User: The target is limonene-1,2-epoxide hydrolase from Pseudonocardiaceae.

Target sequence: MARQFGLLHRLYTECEVEITNIATNGEVVLTERFDVIRRGNWSARFWVCGTFVVRGGRVVLWRDYYDQAAFLGSCLAGVGRVAVAGVRGKR

Starting nanobody, numbered sequentially along the chain: EVQLVESGGGLVQPGGSLRLSCAASDYLSSFLLMGWYRQAPGKGREFVAAILLNGSTDYADSVKGRFTISRDNSKNTVYLQMNSLRAEDTAVYYCAAERLGGGLYSYWGQGTQVTVSS

Folding the sequences together gives this model.
Amino acid sequence: MARQFGLLHRLYTECEVEITNIATNGEVVLTERFDVIRRGNWSARFWVCGTFVVRGGRVVLWRDYYDQAAFLGSCLAGVGRVAVAGVRGKR
Amino acid sequence: EVQLVESGGGLVQPGGSLRLSCAASDYLSSFLLMGWYRQAPGKGREFVAAILLNGSTDYADSVKGRFTISRDNSKNTVYLQMNSLRAEDTAVYYCAAERLGGGLYSYWGQGTQVTVSS
């Protein structure tokens, strides 16, 4: 599966993409990036390797690969940061 | 909201040249790719040229060697230099851009008319 939509989109309201590397071979575009997803004060940042096929100026195929355990860990760390901020905001 | 505004279209004789400009309302580095499409009367929109974030370019076969896509990041502008124009290049030219986020976000300009006739 190139990318998990649906369930992932229900977790966040914003997504920022930080492309760290991009390379091409013909129509194939390879990206290394970090995606940062956010909902209110919650956020999670996770490493993604993505492959695109670009034809006629359009993306005709998009596949993302990321470690689901690392993704879940980033989500849990985000929960922890919100919880710590809430404790500190209480006197 | 991203806006793309094309300019530089006009009437030109066969063999002439035009340079189209596409000014973006955001930094060009925020787009994975930008490009040009064209649509002649009674025809579908066809790909002309594209430039990727890393500077790699691609062209439709019909324009290779005659058209050059380029960009100026300091002006947030993408250009299409069109040389050796022919009657079949007559069309409305559209600028387009794609950005990565939670999905692919596509943005289109309103188009600029290019007419090649004697």

Expert: All structures and binding outcomes here are predictions drawn from modeled interfaces, not measurements.

User: What do Leu33Thr in the nanobody's CDR1 and Gly101Val in its CDR3 do?

Expert: Predicted binding is weaker, so the starting design remains the baseline. Leu33 rests against target Val54, whereas the shorter, polar threonine only grazes target Gly57. Val101, like glycine, hardly reaches target Cys15 and Val17. Binder Tyr37 and Leu52 also lose packing. Either substitution could be responsible.

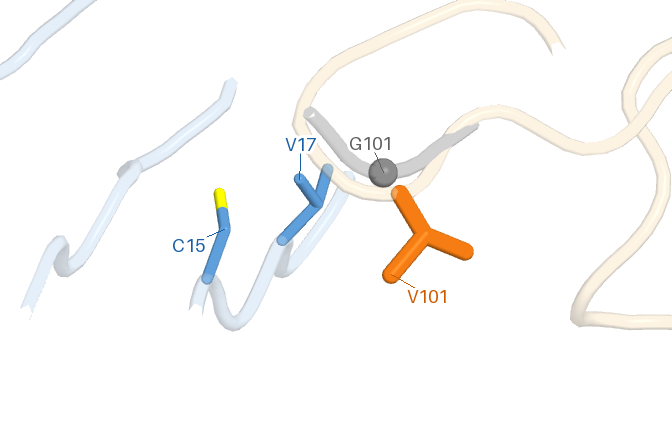
Gly101Val beside target Cys15 and Val17, with the old side chain gray, the new one orange and target residues blue. Dashes in these pictures mark polar contacts in a single prediction; the discussion ignores those that don't recur across predictions.

User: What about Gly101Trp alone?

Expert: Predicted binding is much weaker, and the design is dropped. No reliable pose emerges, so its contacts are unknown. The loop may lack room for an indole ring, or may need glycine's backbone flexibility.

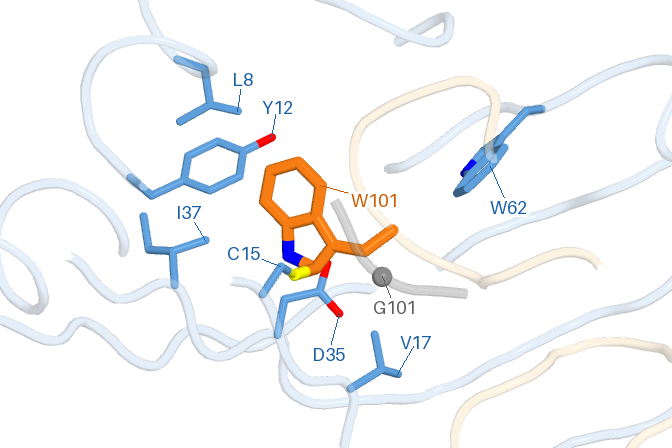
Gly101Trp with target Tyr12, Cys15, Val17 and Trp62.

User: And Gly102Leu, next along CDR3?

Expert: This gives stronger predicted binding and becomes the baseline. Glycine offers a backbone hydrogen bond to target His9. Leucine gives that up but lies against target Tyr12, Thr13, Glu14 and Cys15, and the added buried surface probably outweighs the lost bond.

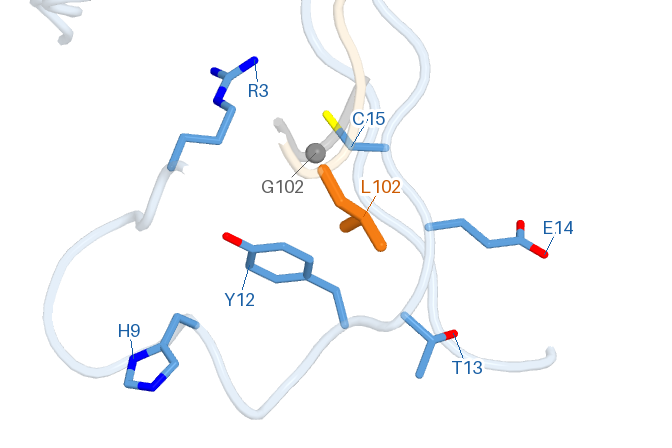
Gly102Leu with target His9 and Tyr12 through Cys15.

User: How does Leu32Phe in CDR1 fare with Leu102Arg?

Expert: Predicted binding is stronger, and both substitutions carry forward. Leu32 touches target Phe52, while phenylalanine also reaches Ile19, Ile22, Val29 and Val59 on that hydrophobic face. Arg102 shifts the packing toward target His9, keeping Tyr12 and Thr13, and hydrogen-bonds to the His9 and Tyr12 backbone. Arginine suits such a site because its long stem can pack while its tip donates hydrogen bonds. This design alone cannot divide the credit.

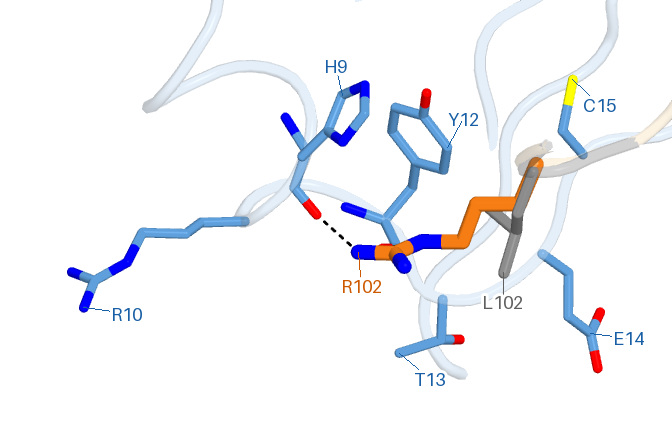
Leu102Arg with target His9, Tyr12 and Thr13.

User: What happens with Gly103Ala and Leu104Ile in CDR3?

Expert: Predicted binding is about the same, so the baseline stays. Ala103 skims target Trp62, as glycine does, and also Met1. Ile104 keeps leucine's contact with target Val59 and adds Trp62. These modest changes in nonpolar shape seem tolerated without bringing a benefit.

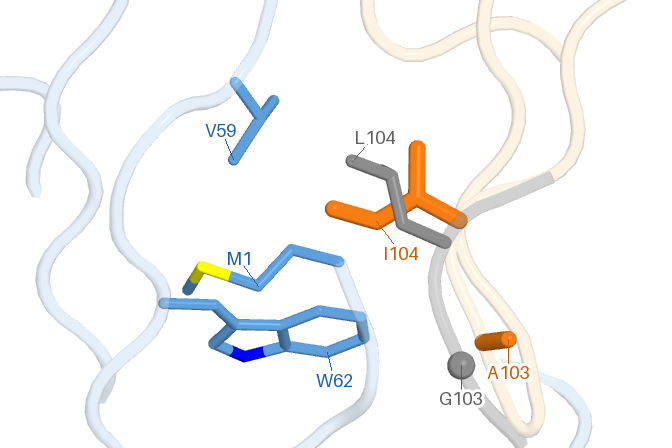
Leu104Ile and Gly103Ala with target Met1, Val59 and Trp62.

User: And Phe32Val with Leu100Tyr in CDR3?

Expert: The prediction is far weaker binding, with no dependable pose, and neither is kept. In the baseline, Phe32 covers the hydrophobic face and Leu100 nestles against target Val17, Phe52 and Trp62. Valine may be too short, or tyrosine too bulky and polar, but the two effects cannot be separated.

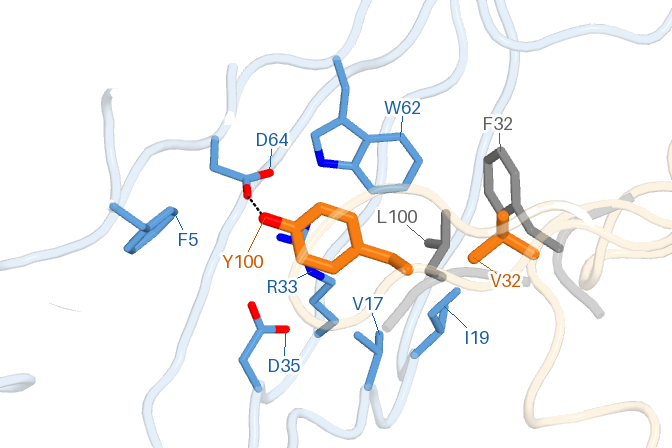
Leu100Tyr and Phe32Val with target Val17, Ile19 and Trp62.

User: What about Leu52Tyr in CDR2 with Arg102Leu?

Expert: Predicted binding is much weaker and the pose uncertain, so the baseline holds. Leucine at 102 cannot make arginine's side-chain hydrogen bonds, but an earlier baseline accommodates it. That casts suspicion on tyrosine, which replaces a leucine only lightly touching target Thr24, Val29 and Val54.

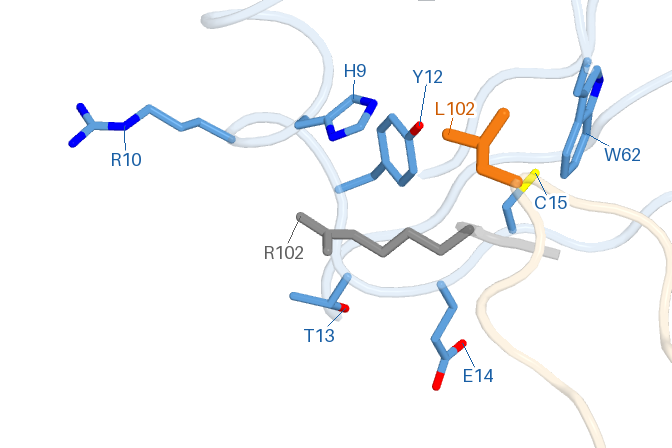
Arg102Leu, laid onto the earlier design's pose, with target His9, Tyr12 and Thr13.

User: And Leu52Tyr paired with Asn54Asp, also in CDR2?

Expert: This too is predicted to bind far more weakly and is set aside. Tyr52 now presses on target Thr24, Val29 and Val54, while Asp54 keeps asparagine's contact with target Ile22. However, binder Leu33 loses its packing, and binder Glu98 loses its hydrogen bond to the target Val59 backbone. The ring may prop the surfaces apart, though a charge beside Ile22 could also be costly.

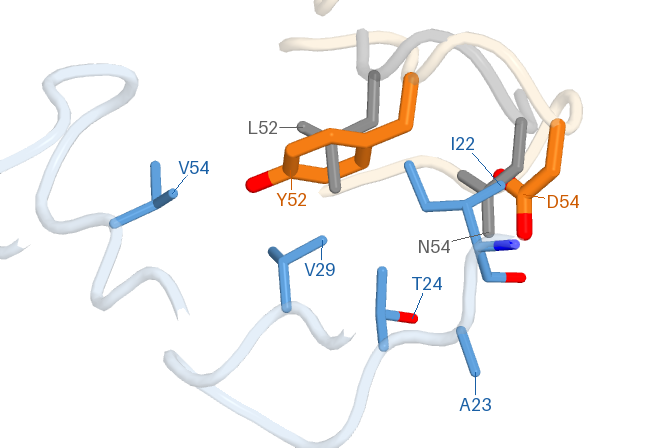
Leu52Tyr and Asn54Asp with target Ile22, Thr24, Val29 and Val54.

User: What does Arg102Pro do?

Expert: It weakens predicted binding, so arginine stays. Proline sits against target Tyr12 and Cys15 but has no hydrogen-bond donor. Losing the bonds to the target His9 and Tyr12 backbone plausibly explains the decline.

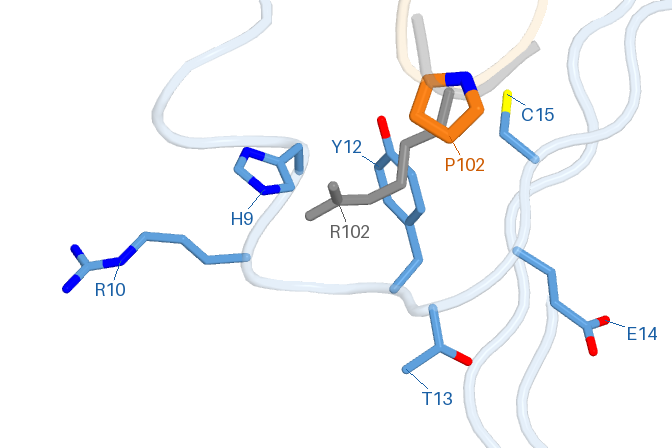
Arg102Pro with target His9, Tyr12 and Cys15.

User: What if Phe32Leu restores the original residue?

Expert: Predicted binding is essentially unchanged, and the baseline keeps Phe32. Leucine retains only target Phe52 from the ring's broad footprint, while binder Leu104 picks up target Trp62. The extra aromatic contacts apparently add little, which points to Arg102 as the source of the earlier paired gain.

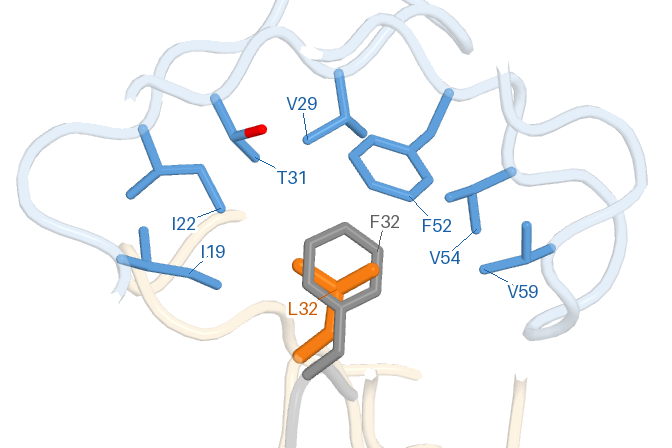
Phe32Leu with target Ile19, Ile22, Val29, Phe52 and Val59.

User: How about Phe32Val, Gly103Ala and Leu104Phe together?

Expert: Predicted binding is far weaker, without a trustworthy pose, and none is adopted. Ala103 is tolerated in an earlier design, so the likelier causes are valine's short reach toward target Phe52 or phenylalanine's bulk where Leu104 meets target Val59. Both designs with Val32 lack a reliable pose, but neither isolates it.

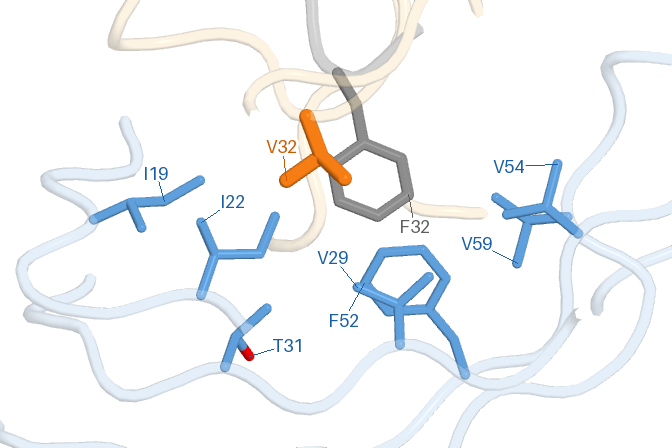
Phe32Val with target Ile22, Val29, Phe52 and Val59.

User: And Leu33Thr and Arg102Pro with Ala50Phe in CDR2?

Expert: Much weaker binding is predicted, leaving the baseline in place. Phe50 reaches target Val54 and Gly57, where alanine just brushes Gly57, but Thr33 loses leucine's firm contact with those same residues. Pro102 trades arginine's hydrogen bonds and packing for contact with target Cys15. Proline is unfavorable alone, and the other substitutions may add to the cost.

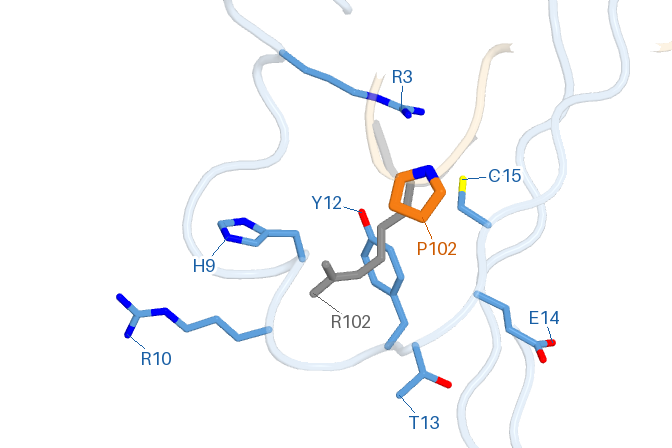
Arg102Pro with target His9, Tyr12 and Cys15.

User: What does Arg102Gly do by itself?

Expert: Predicted binding is weaker, and Arg102 is retained. Glycine makes only glancing contact with target Arg3, Phe5, Tyr12 and Cys15. Binder Tyr37 and Glu98 also lose hydrogen bonds to the backbone of target Gly56 and Val59, respectively, so arginine may help steady the wider interface.

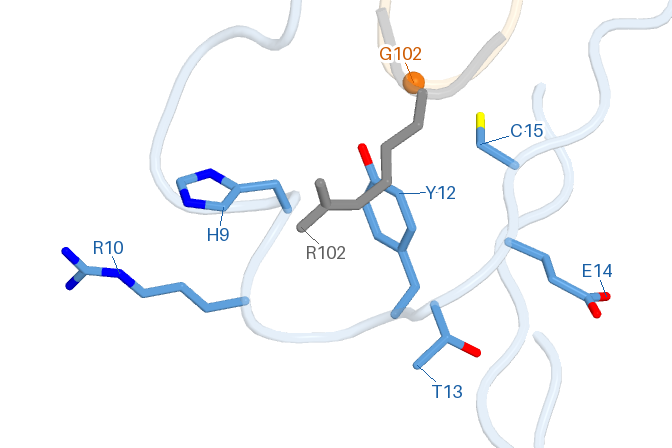
Arg102Gly with target His9, Tyr12 and Cys15.

User: What about Glu98Asp in CDR3?

Expert: Predicted binding becomes much weaker, so glutamate stays. Glu98 hydrogen-bonds to the target Val59 backbone, whereas aspartate, one methylene shorter, finds no stable contact. Binder Tyr37 loses its bond to target Gly56 and Arg102 its bond to target His9, despite new contacts between binder Tyr105 and target Gly57. Since the charge is unchanged, reach is probably what matters.

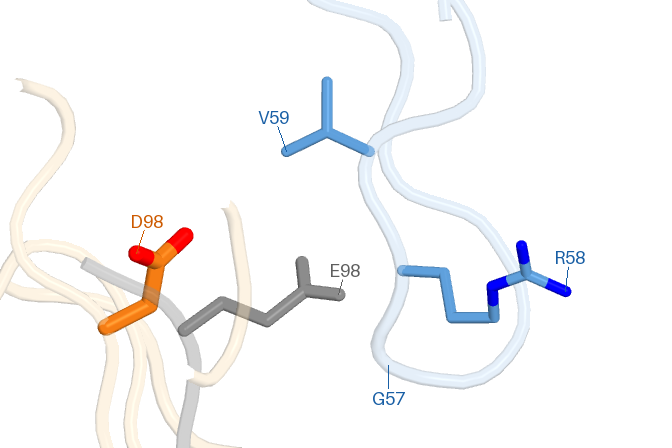
Glu98Asp with target Gly57, Arg58 and Val59.

User: How do Ala50Val, Leu52Ile and Asn54Ser fare in CDR2?

Expert: Predicted binding is stronger, and all three enter the baseline. Val50 and Ile52 turn light touches into packing, against target Gly57 and against target Val29 and Val54, respectively. Ser54 keeps contact with target Ile22 and takes over the hydrogen bond to target Thr24 from binder Ser56. Packing on target Ile19 is lost. Compact side chains seem to fit this surface, though no single substitution can take the credit.

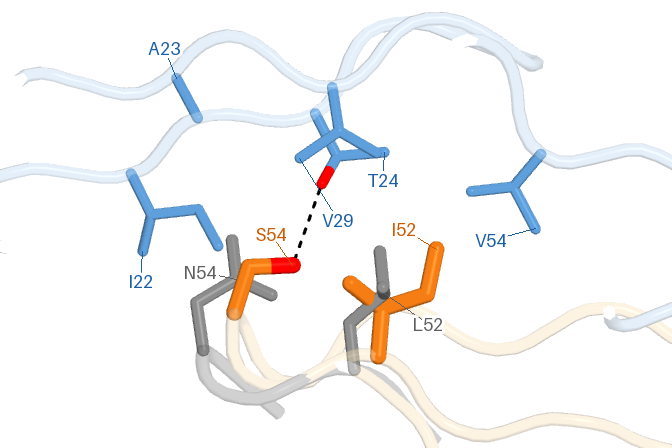
Leu52Ile and Asn54Ser with target Ile22, Thr24, Val29 and Val54.

User: And Leu53Met in CDR2 with Arg102Lys and Gly103Pro?

Expert: The combination has weaker predicted binding and is not kept. Met53 adds target Ile19 to leucine's contact with Ile22. Lys102 lies against target Tyr12 and Cys15 without arginine's hydrogen bonds, and Pro103 loses glycine's faint contact with target Trp62. Positive charge alone may not replace arginine, although proline could also distort the loop.

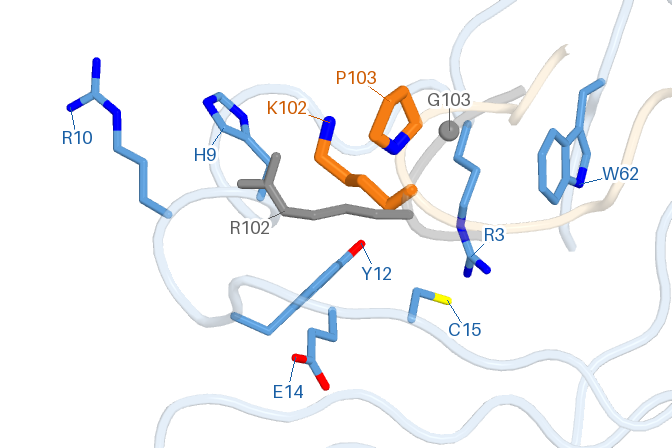
Arg102Lys and Gly103Pro with target His9, Tyr12, Cys15 and Trp62.

User: What does Gly101Ser do?

Expert: It makes predicted binding far weaker, so Gly101 remains. Serine skims target Cys15, Val17 and Trp62 just as glycine does, so local contacts do not explain the result. Elsewhere, binder Tyr37 and Glu98 lose their bonds to target Gly56 and Val59. Together with the valine and tryptophan designs, this suggests the loop needs a conformation that favors glycine.

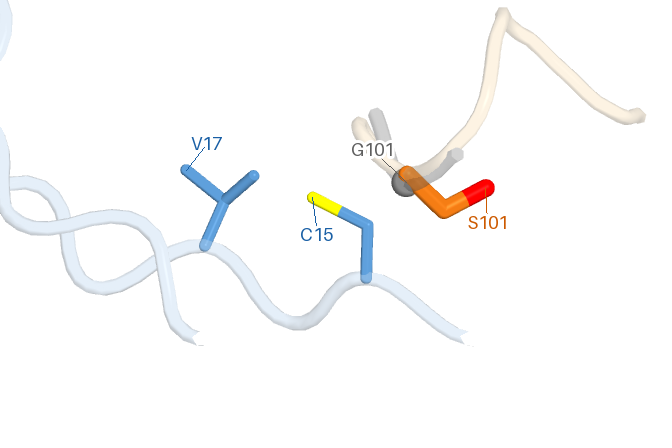
Gly101Ser with target Cys15 and Val17.

User: How about Leu53Arg, Gly103Lys and Leu104Ile?

Expert: Predicted binding is much weaker, and the baseline is unchanged. Arg53 leaves target Ile22 to pack against Ile19 and hydrogen-bond to its backbone. Lys103 still only grazes target Trp62, which Ile104 gains as a contact and binder Leu100 loses. Ile104 is tolerated earlier, so the new charges near hydrophobic surface are the likelier problem.

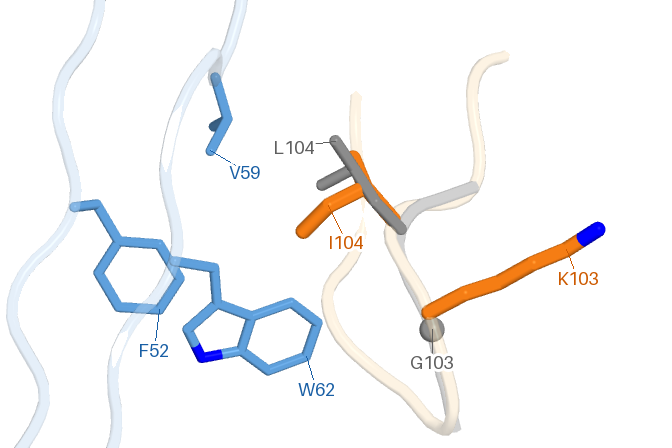
Leu104Ile and Gly103Lys with target Phe52, Val59 and Trp62.

User: And Val50Ala, Glu98Asp and Arg102Gly?

Expert: These give far weaker predicted binding and are discarded. Ala50 loosens the packing on target Gly57, while Asp98 and Gly102 make no lasting contact, forfeiting the bonds to target Val59, His9 and Tyr12. The result agrees with the separate costs of Glu98Asp and Arg102Gly.

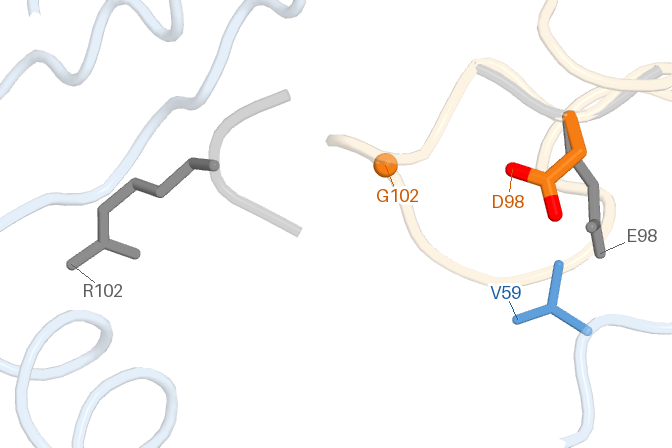
Arg102Gly and Glu98Asp near target Val59, with the old binder laid onto the new pose.

User: Which design is best overall?

Expert: It is the baseline carrying Leu32Phe, Ala50Val, Leu52Ile, Asn54Ser and Gly102Arg. Its predicted binding is much stronger than the starting design's, and its interface is modeled with confidence.

Final sequence: EVQLVESGGGLVQPGGSLRLSCAASDYLSSFFLMGWYRQAPGKGREFVAVIILSGSTDYADSVKGRFTISRDNSKNTVYLQMNSLRAEDTAVYYCAAERLGRGLYSYWGQGTQVTVSS

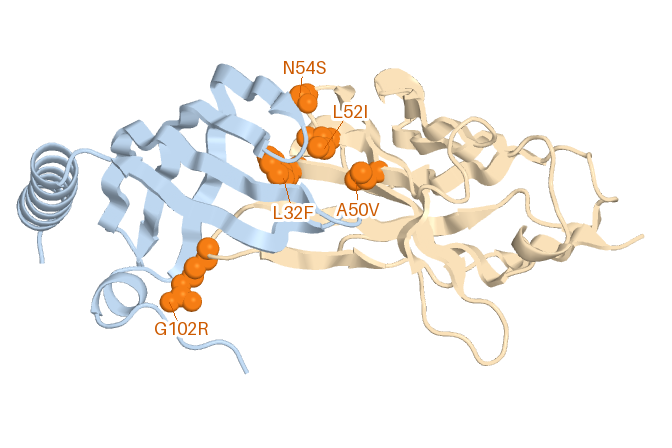
The whole final complex, with the target pale blue, the binder pale orange and side chains that differ from the start as orange spheres.

User: What does this target want from a binder?

Expert: The predictions favor hydrophobic packing framed by hydrogen bonds to the target's backbone. The clearest preferences lie in CDR3: Glu98 long enough to reach target Val59, glycine at 101, and Arg102 to both pack and bond at target His9 and Tyr12. Framework Tyr37 and Phe47, never varied, hold target Gly56 and Gly57.

On the hydrophobic face, the predictions favor phenylalanine or leucine at binder position 32, Leu33 against target Val54, Leu100 against target Val17, Phe52 and Trp62, and leucine or isoleucine at 104 against target Val59. In CDR2 they favor Val50, Ile52 and Ser54 as a set, with Leu53 against target Ile22.

They argue against shortening Glu98, replacing Gly101, or putting glycine or proline at 102. On evidence from combined substitutions only, they also disfavor Val32, Thr33, aromatic rings at 50, 52, 100 or 104, and new charges at 53, 54 or 103.